Designing a minibinder against Deinococcus RecQ

The target is the DNA helicase RecQ from Deinococcus, possibly a single domain of it.

Target sequence: GSHNADLSEALRELRRELMKETGYSAFVVFTNATLEALAARQPRTLAELAEVPGLGEKRIEAYGERILDAINTVLDG

Starting binder: SEEVEELERELRSLLRALRRKLEDGRPMTRAFARRQFRVIFHIREVPPPGEASPEIQRLIRQLDEVDDAYHAANPGAGENFGDDEDEEE

The predicted pose of the binder on its target:
């Protein structure tokens, strides 16, 4: 729906921020496939986030709450 | 170093697979997304990108480019992964 495009934009912005912080390229932070899955599935909790293919415990630990904050901000705003 | 050589092999293999998916118009599968994750996790256990070998840095740049090209040609490919298995043998 309309939130998918807004979520994709917010997640790309978050990925750019993470790239600056970590020194990793976009692919290493999270792939476009993962970004699209996040935008489509719209996880609202860490448990839901853990079900997204291509995310694992280390990435959820490192970025998980920031990912959820970005999603919740778009969906609640 | 054996760990660096293994990562290089993994990156080359992933790059070839993604290029093939782009060329053949093949879907992004759940198994392939997990494969990308495992390779990325391995990258994070090696020294940070600024300390990675020139070859690893080159392979990662190429993966960025092909991933962008794949998703430009296949919008929404990650929204609903296909079957649990990768269609590659």
């Amino acid at each position: 729906g309309s939130h998918n495009a807004d979520l994709s934009e917010a997640l790309r912005e978050l990925r750019r921020e993470l790239m600056k912080e970590t020194g990793y390229s976009a692919f290493v932070v999270f792939t476009n496939a993962t970004l699209e899955a996040l935008a489509a599935r719209q996880p609202r909790t860490l448990a839901e986030l853990a079900e997204v293919p291509g995310l694992g415990e280390k990435r959820i630990e490192a970025y998980g709450e920031r990912i959820l904050d970005a999603i919740n901000t778009v969906l609640d705003g | 170093s054996e760990e660096v050589e293994e990562l290089e092999r993994e990156l080359r293999s992933l790059l070839r697979a993604l290029r093939r998916k782009l060329e053949d118009g093949r879907p992004m599968t759940r198994a392939f997304a997990r494969r990308q994750f495992r390779v990325i996790f391995h990258i994070r256990e090696v020294p940070p990108p600024g300390e990675a070998s020139p070859e690893i840095q080159r392979l990662i740049r190429q993966l960025d480019e092909v991933d962008d090209a794949y998703h430009a040609a296949n919008p929404g490919a990650g929204e609903n992964f296909g079957d649990d298995e990768d269609e590659e043998e």

Every structure and effect on binding described here is a model's prediction, a plausible guess rather than a measurement.

The first variant is D67→S + F81→E, and computed binding goes down sharply. In the starting design, the binder's D67, on helix 3, lies against target F27 and hydrogen-bonds to the side chain and backbone of target N32. Its loop residue F81 covers target A33, A37 and P53. Serine may be too short for those bonds, and glutamate suits a nonpolar patch poorly, but the variant cannot be placed reliably, so neither explanation can be checked. The starting design remains the template, the best design so far, on which each variant is built.

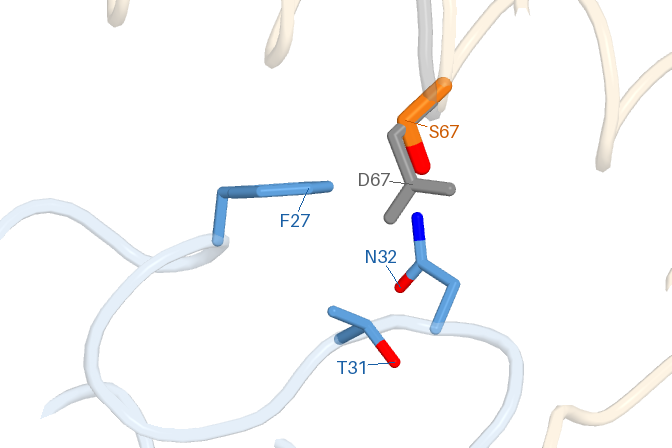
D67→S laid onto the template's pose near target F27, T31 and N32, with the old side chain gray, the new one orange and target residues blue. Each close-up shows one of several predicted models, with close polar atoms joined by dashes; the discussion ignores those that don't recur across predictions.

With L63→S, the modelled interaction gets weaker. This helix 3 position touches target F27 before and after, but serine offers the ring much less nonpolar surface, which probably explains the loss. The binder's Q36 also comes away from F27, and its R30 from target P53.

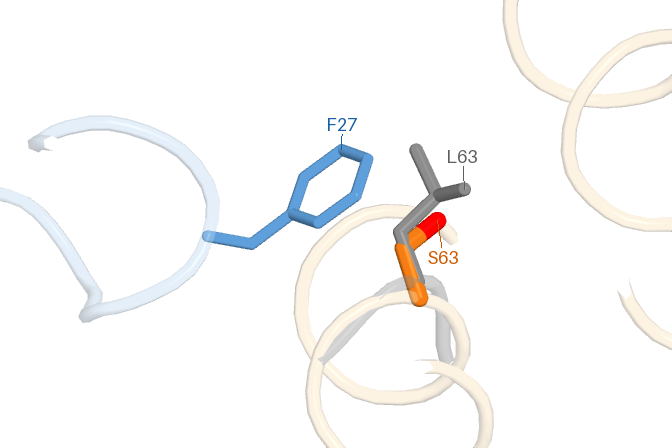
L63→S beside target F27.

Next comes I40→V + H71→S, which is expected to hurt badly. The binder's I40, on helix 2, rests on target F27 and V28, while its H71, on helix 3, meets target N32, A33 and E36 and hydrogen-bonds to the last two. Both replacements are smaller and may leave gaps. No dependable pose emerges to show which matters more.

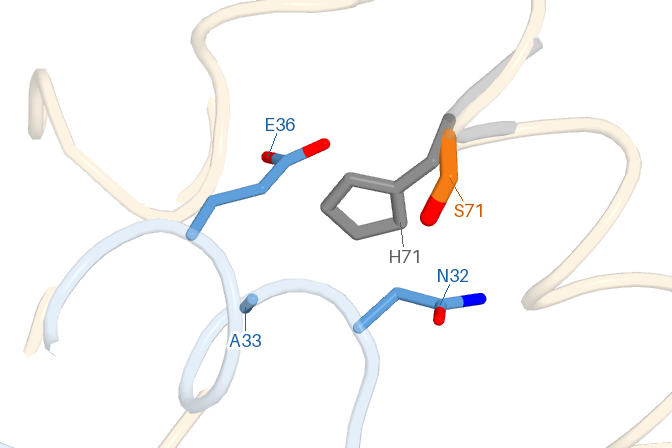
H71→S laid onto the template's pose near target N32, A33 and E36.

F41→E makes predicted affinity rise. On the binder's helix 2, the phenylalanine lay against target K58, and the glutamate instead forms a salt bridge with target R59. An acid seems a better partner than an aromatic ring for these neighboring positive charges. This variant becomes the template.

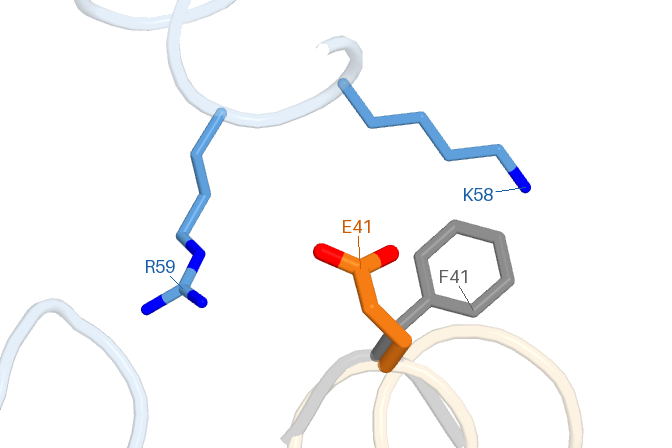
F41→E next to target K58 and R59.

For L18→Y + D64→E, computed binding stays about level. The binder's L18, on helix 1, had no consistent contact, and tyrosine only grazes target F27. Its D64, on helix 3, hydrogen-bonded to target S25 and the backbone of F27, whereas glutamate simply leans on F27. The contacts do not explain why losing those bonds costs so little. Neither change is kept.

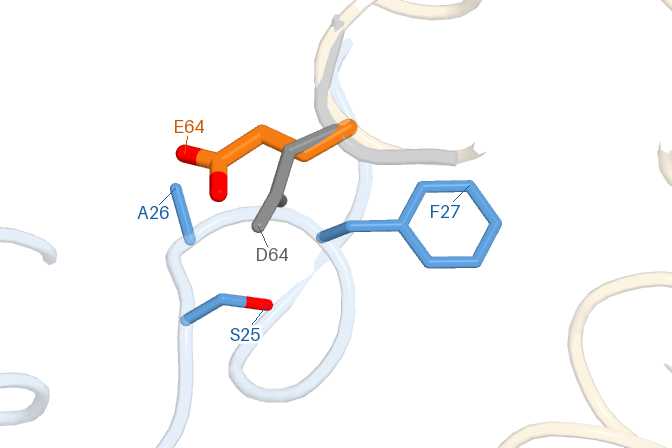
D64→E near target S25, A26 and F27.

Pairing R44→I + D64→E weakens the modelled interaction. At the binder's position 44, on helix 2, isoleucine keeps arginine's contact with target Y24 but cannot hydrogen-bond to target Y63. The binder's E64 bonds to the backbone of target A26 in place of aspartate's partners. Either disturbance could be responsible.

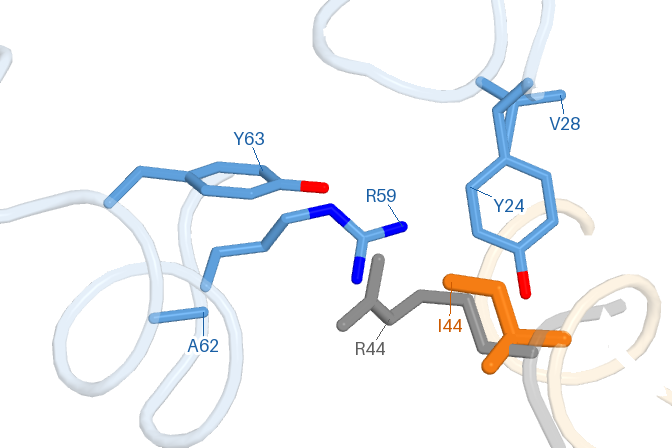
R44→I among target Y24, V28, R59, A62 and Y63.

With I40→Y + D64→M, predicted affinity falls steeply, and the model finds no trustworthy arrangement of the complex. Tyrosine may be too bulky where the binder's I40 fits against target F27 and V28. Methionine cannot reproduce the hydrogen bonds from binder D64 to target S25 and F27.

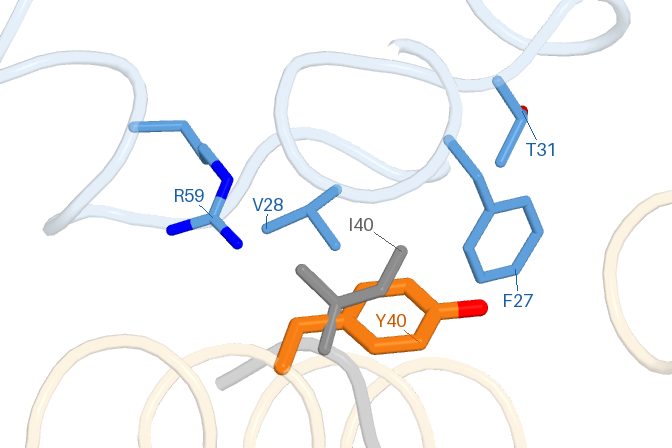
I40→Y near target F27, V28, T31 and R59.

The combination D68→N + P75→H is expected to hurt. The binder's N68, on helix 3, keeps aspartate's hydrogen bond to target N32. In the following loop, P75 only brushed target E36 and histidine has no lasting contact, yet the binder's H71 and the backbone of its G76 and A77 lose their bonds to E36. Proline may help shape this loop, although the lost charge at 68 could also matter.

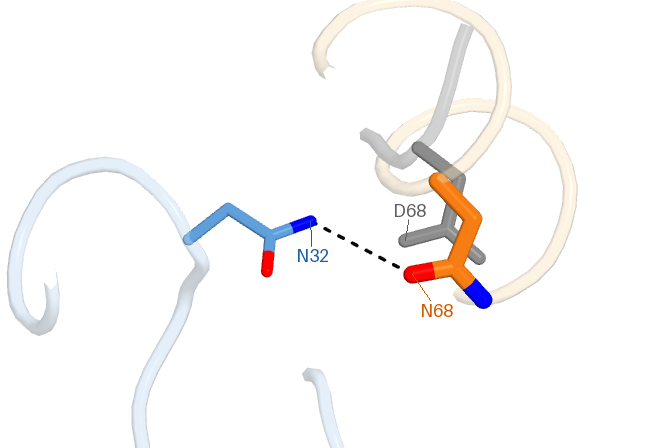
D68→N beside target N32.

Computed binding goes down with R44→M + G78→K. The binder's M44 lies against target Y24 and R59 without arginine's bond to target Y63, and the salt bridge from binder E41 to R59 disappears. In the loop, K78 touches target E36 but loses glycine's backbone hydrogen bond, and binder H71 and G76 let go of E36 too. Placing a positive charge near this acid does not appear to make up for the lost bonds.

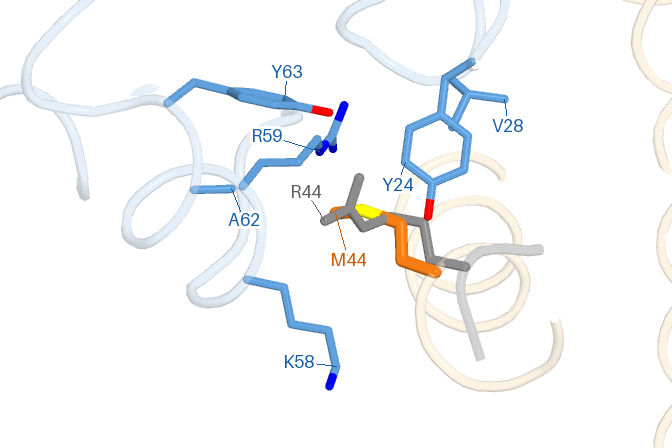
R44→M among target Y24, V28, K58, R59, A62 and Y63.

On its own, D64→E makes the modelled interaction weaker. The longer acid again trades the bonds to target S25 and F27 for one to the backbone of target A26. Nearby, binder L14 leaves F27, I60 leaves target V28, and D67 loses its bond to the backbone of target N32. Aspartate's shorter reach probably fits better, though the level result alongside L18→Y suggests that the cost depends on context.

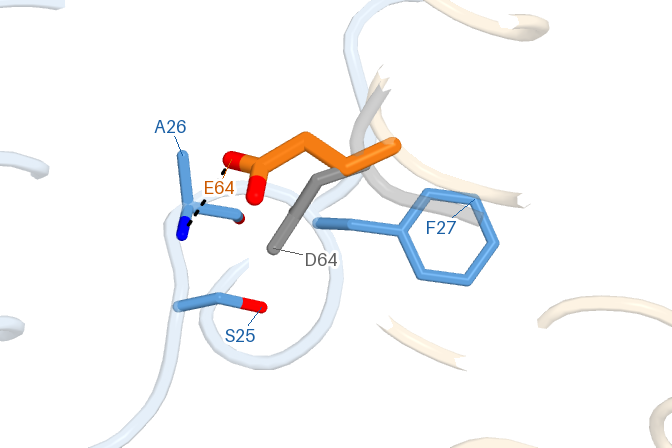
D64→E at target S25, A26 and F27.

For I40→M + E45→R, predicted affinity falls. The binder's M40 keeps target V28 and reaches target R59 but gives up F27. Further along helix 2, E45 had a salt bridge with target K58, and arginine finds no stable partner there. Both the lost packing and the reversed charge beside a basic patch are plausible causes.

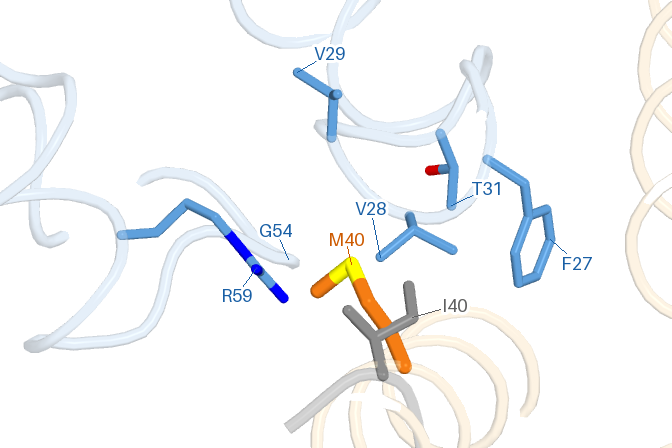
I40→M surrounded by target F27, V28, V29, T31, G54 and R59.

D64→F + G76→R is expected to hurt severely. The binder's F64 sits against target A26 and F27 but has no polar group to replace aspartate's hydrogen bonds. In the loop, R76 hardly reaches target E36, to which glycine's backbone was bonded. Binder D68 also loses its bond to target N32. Two polar anchors are disturbed together, so the damage cannot be assigned to one.

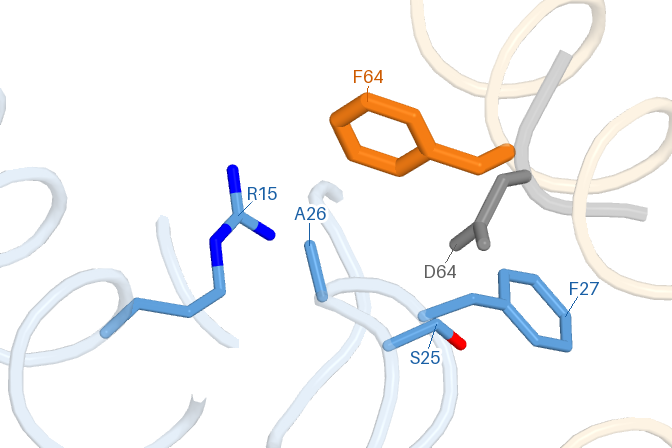
D64→F near target R15, S25, A26 and F27.

With F37→W + H71→R, predicted affinity hardly moves. On the binder's helix 2, tryptophan covers the same target loop as phenylalanine, G54, L55 and G56. Binder H71 hydrogen-bonded to target R12 and E36, while arginine makes a salt bridge with E36 but brings its charge close to R12. Attraction and repulsion may cancel. The template is unchanged.

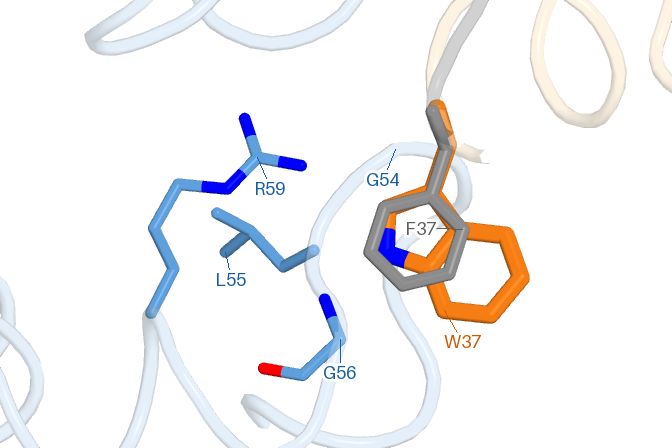
F37→W against target G54, L55, G56 and R59.

The modelled interaction gets much weaker with E41→W + L63→Y. The binder's W41 lies against target K58, as the original phenylalanine did, and the salt bridge to target R59 is gone. The binder's new tyrosine still touches target F27, but binder L14 and Q36 leave that ring while I43 and I60 move onto it. Losing the acid probably contributes, and the rearranged packing may add to the cost.

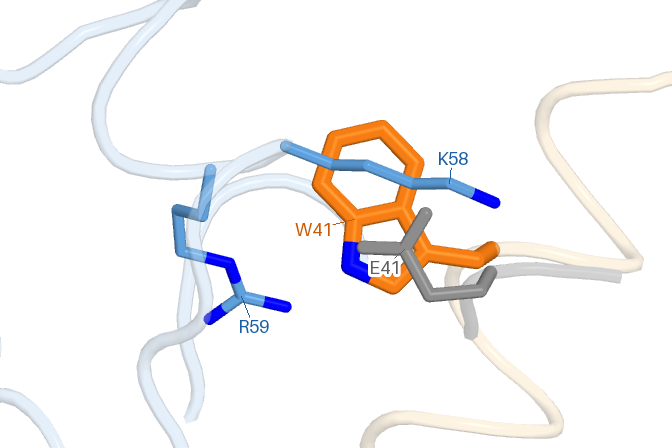
E41→W next to target K58 and R59.

After the single change D67→E, computed binding goes down. The binder's glutamate still touches target F27 and N32 and bonds to the N32 backbone, but it misses the hydrogen bond to the N32 side chain. Since the charge is the same, aspartate's length seems to be what lets it make both bonds.

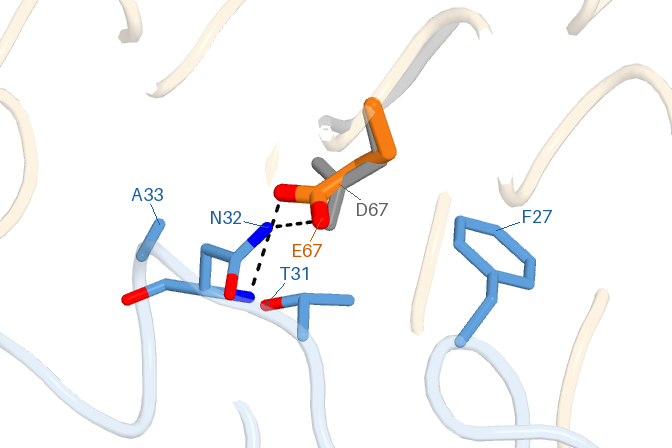
D67→E near target F27, T31, N32 and A33.

With E5→R + F37→S, predicted affinity rises sharply. The binder's position 5, on helix 1, has no regular target contact in either form. At 37, serine keeps phenylalanine's contact with target G54, gives up L55, and hydrogen-bonds to the backbone of target G56 and to R59. Binder E41 now also bonds to the G56 backbone and I40 reaches R59, although R44 loses its bond to target Y63. A small polar residue may let helix 2 settle closer to this loop. The contacts point to serine, but neither change is tested alone. Both go into the new template.

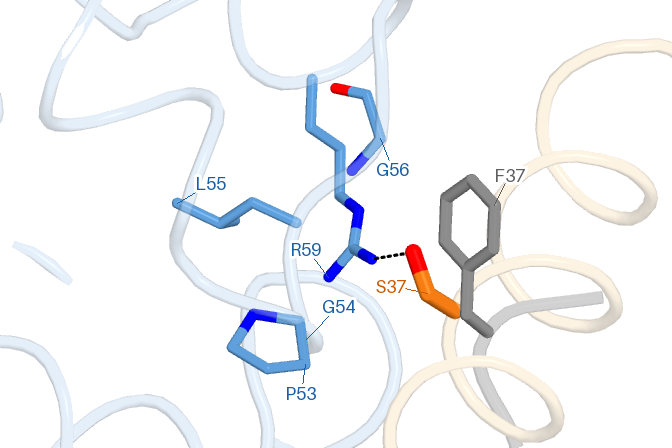
F37→S beside target P53, G54, L55, G56 and R59.

L18→Y + A33→V leaves computed binding essentially unchanged. The binder's position 18 only skims target F27 with either side chain, and V33, on helix 2, rests on target P53 as alanine did. Binder S37 and E41 lose their bonds to the backbone of target G56, and the contacts do not make clear why this carries no evident penalty. The changes are not kept.

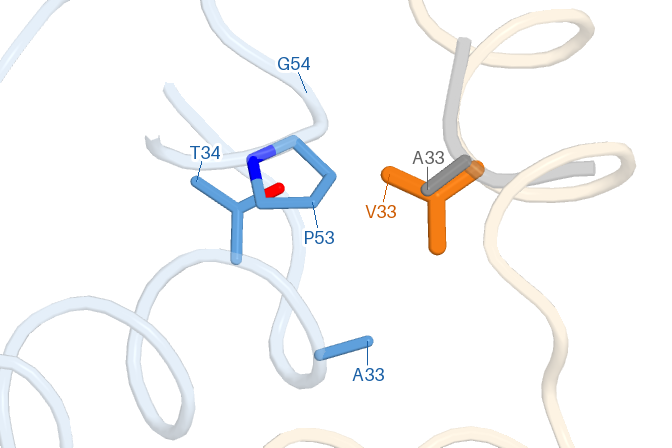
A33→V near target A33, T34, P53 and G54.

The best design overall carries E5→R + F37→S + F41→E. Its predicted binding is far stronger than that of the starting design, and its interface is modelled with confidence.

Final binder: SEEVRELERELRSLLRALRRKLEDGRPMTRAFARRQSRVIEHIREVPPPGEASPEIQRLIRQLDEVDDAYHAANPGAGENFGDDEDEEE

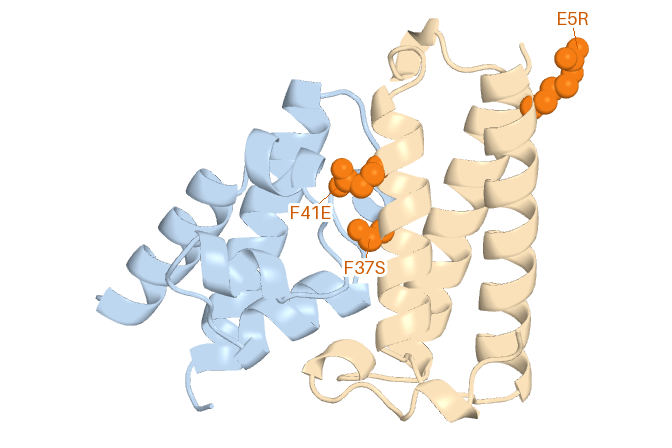
The final complex, with the target pale blue, the binder pale orange and side chains that differ from the start as orange spheres.

The predictions favor a binder that surrounds target F27 and V28 with medium-sized nonpolar side chains, notably I40 and L63, supported by L14, I43 and I60. Serine at 63 is expected to hurt, and every variant that alters 40 or enlarges 63 also does worse, though always with a second change present. Beside this patch, short acids are preferred: binder D64 for target S25 and the adjacent backbone, and D67 for target N32. Lengthening either to glutamate, with nothing else changed, lowers computed binding.

At the target's G54 to R59 stretch, the predictions favor polar partners over aromatic rings. An acid at binder position 41 has the clearest support, with serine at 37 the likely source of a further gain. On less direct evidence, they also favor keeping binder E45 near target K58, R44 against target Y24, D68 at target N32 and F81 over target A37 and P53. Target E36 appears best served by binder H71 and the backbone of G76, A77 and G78, so long side chains in place of those glycines are best avoided, as is replacing the neighboring P75.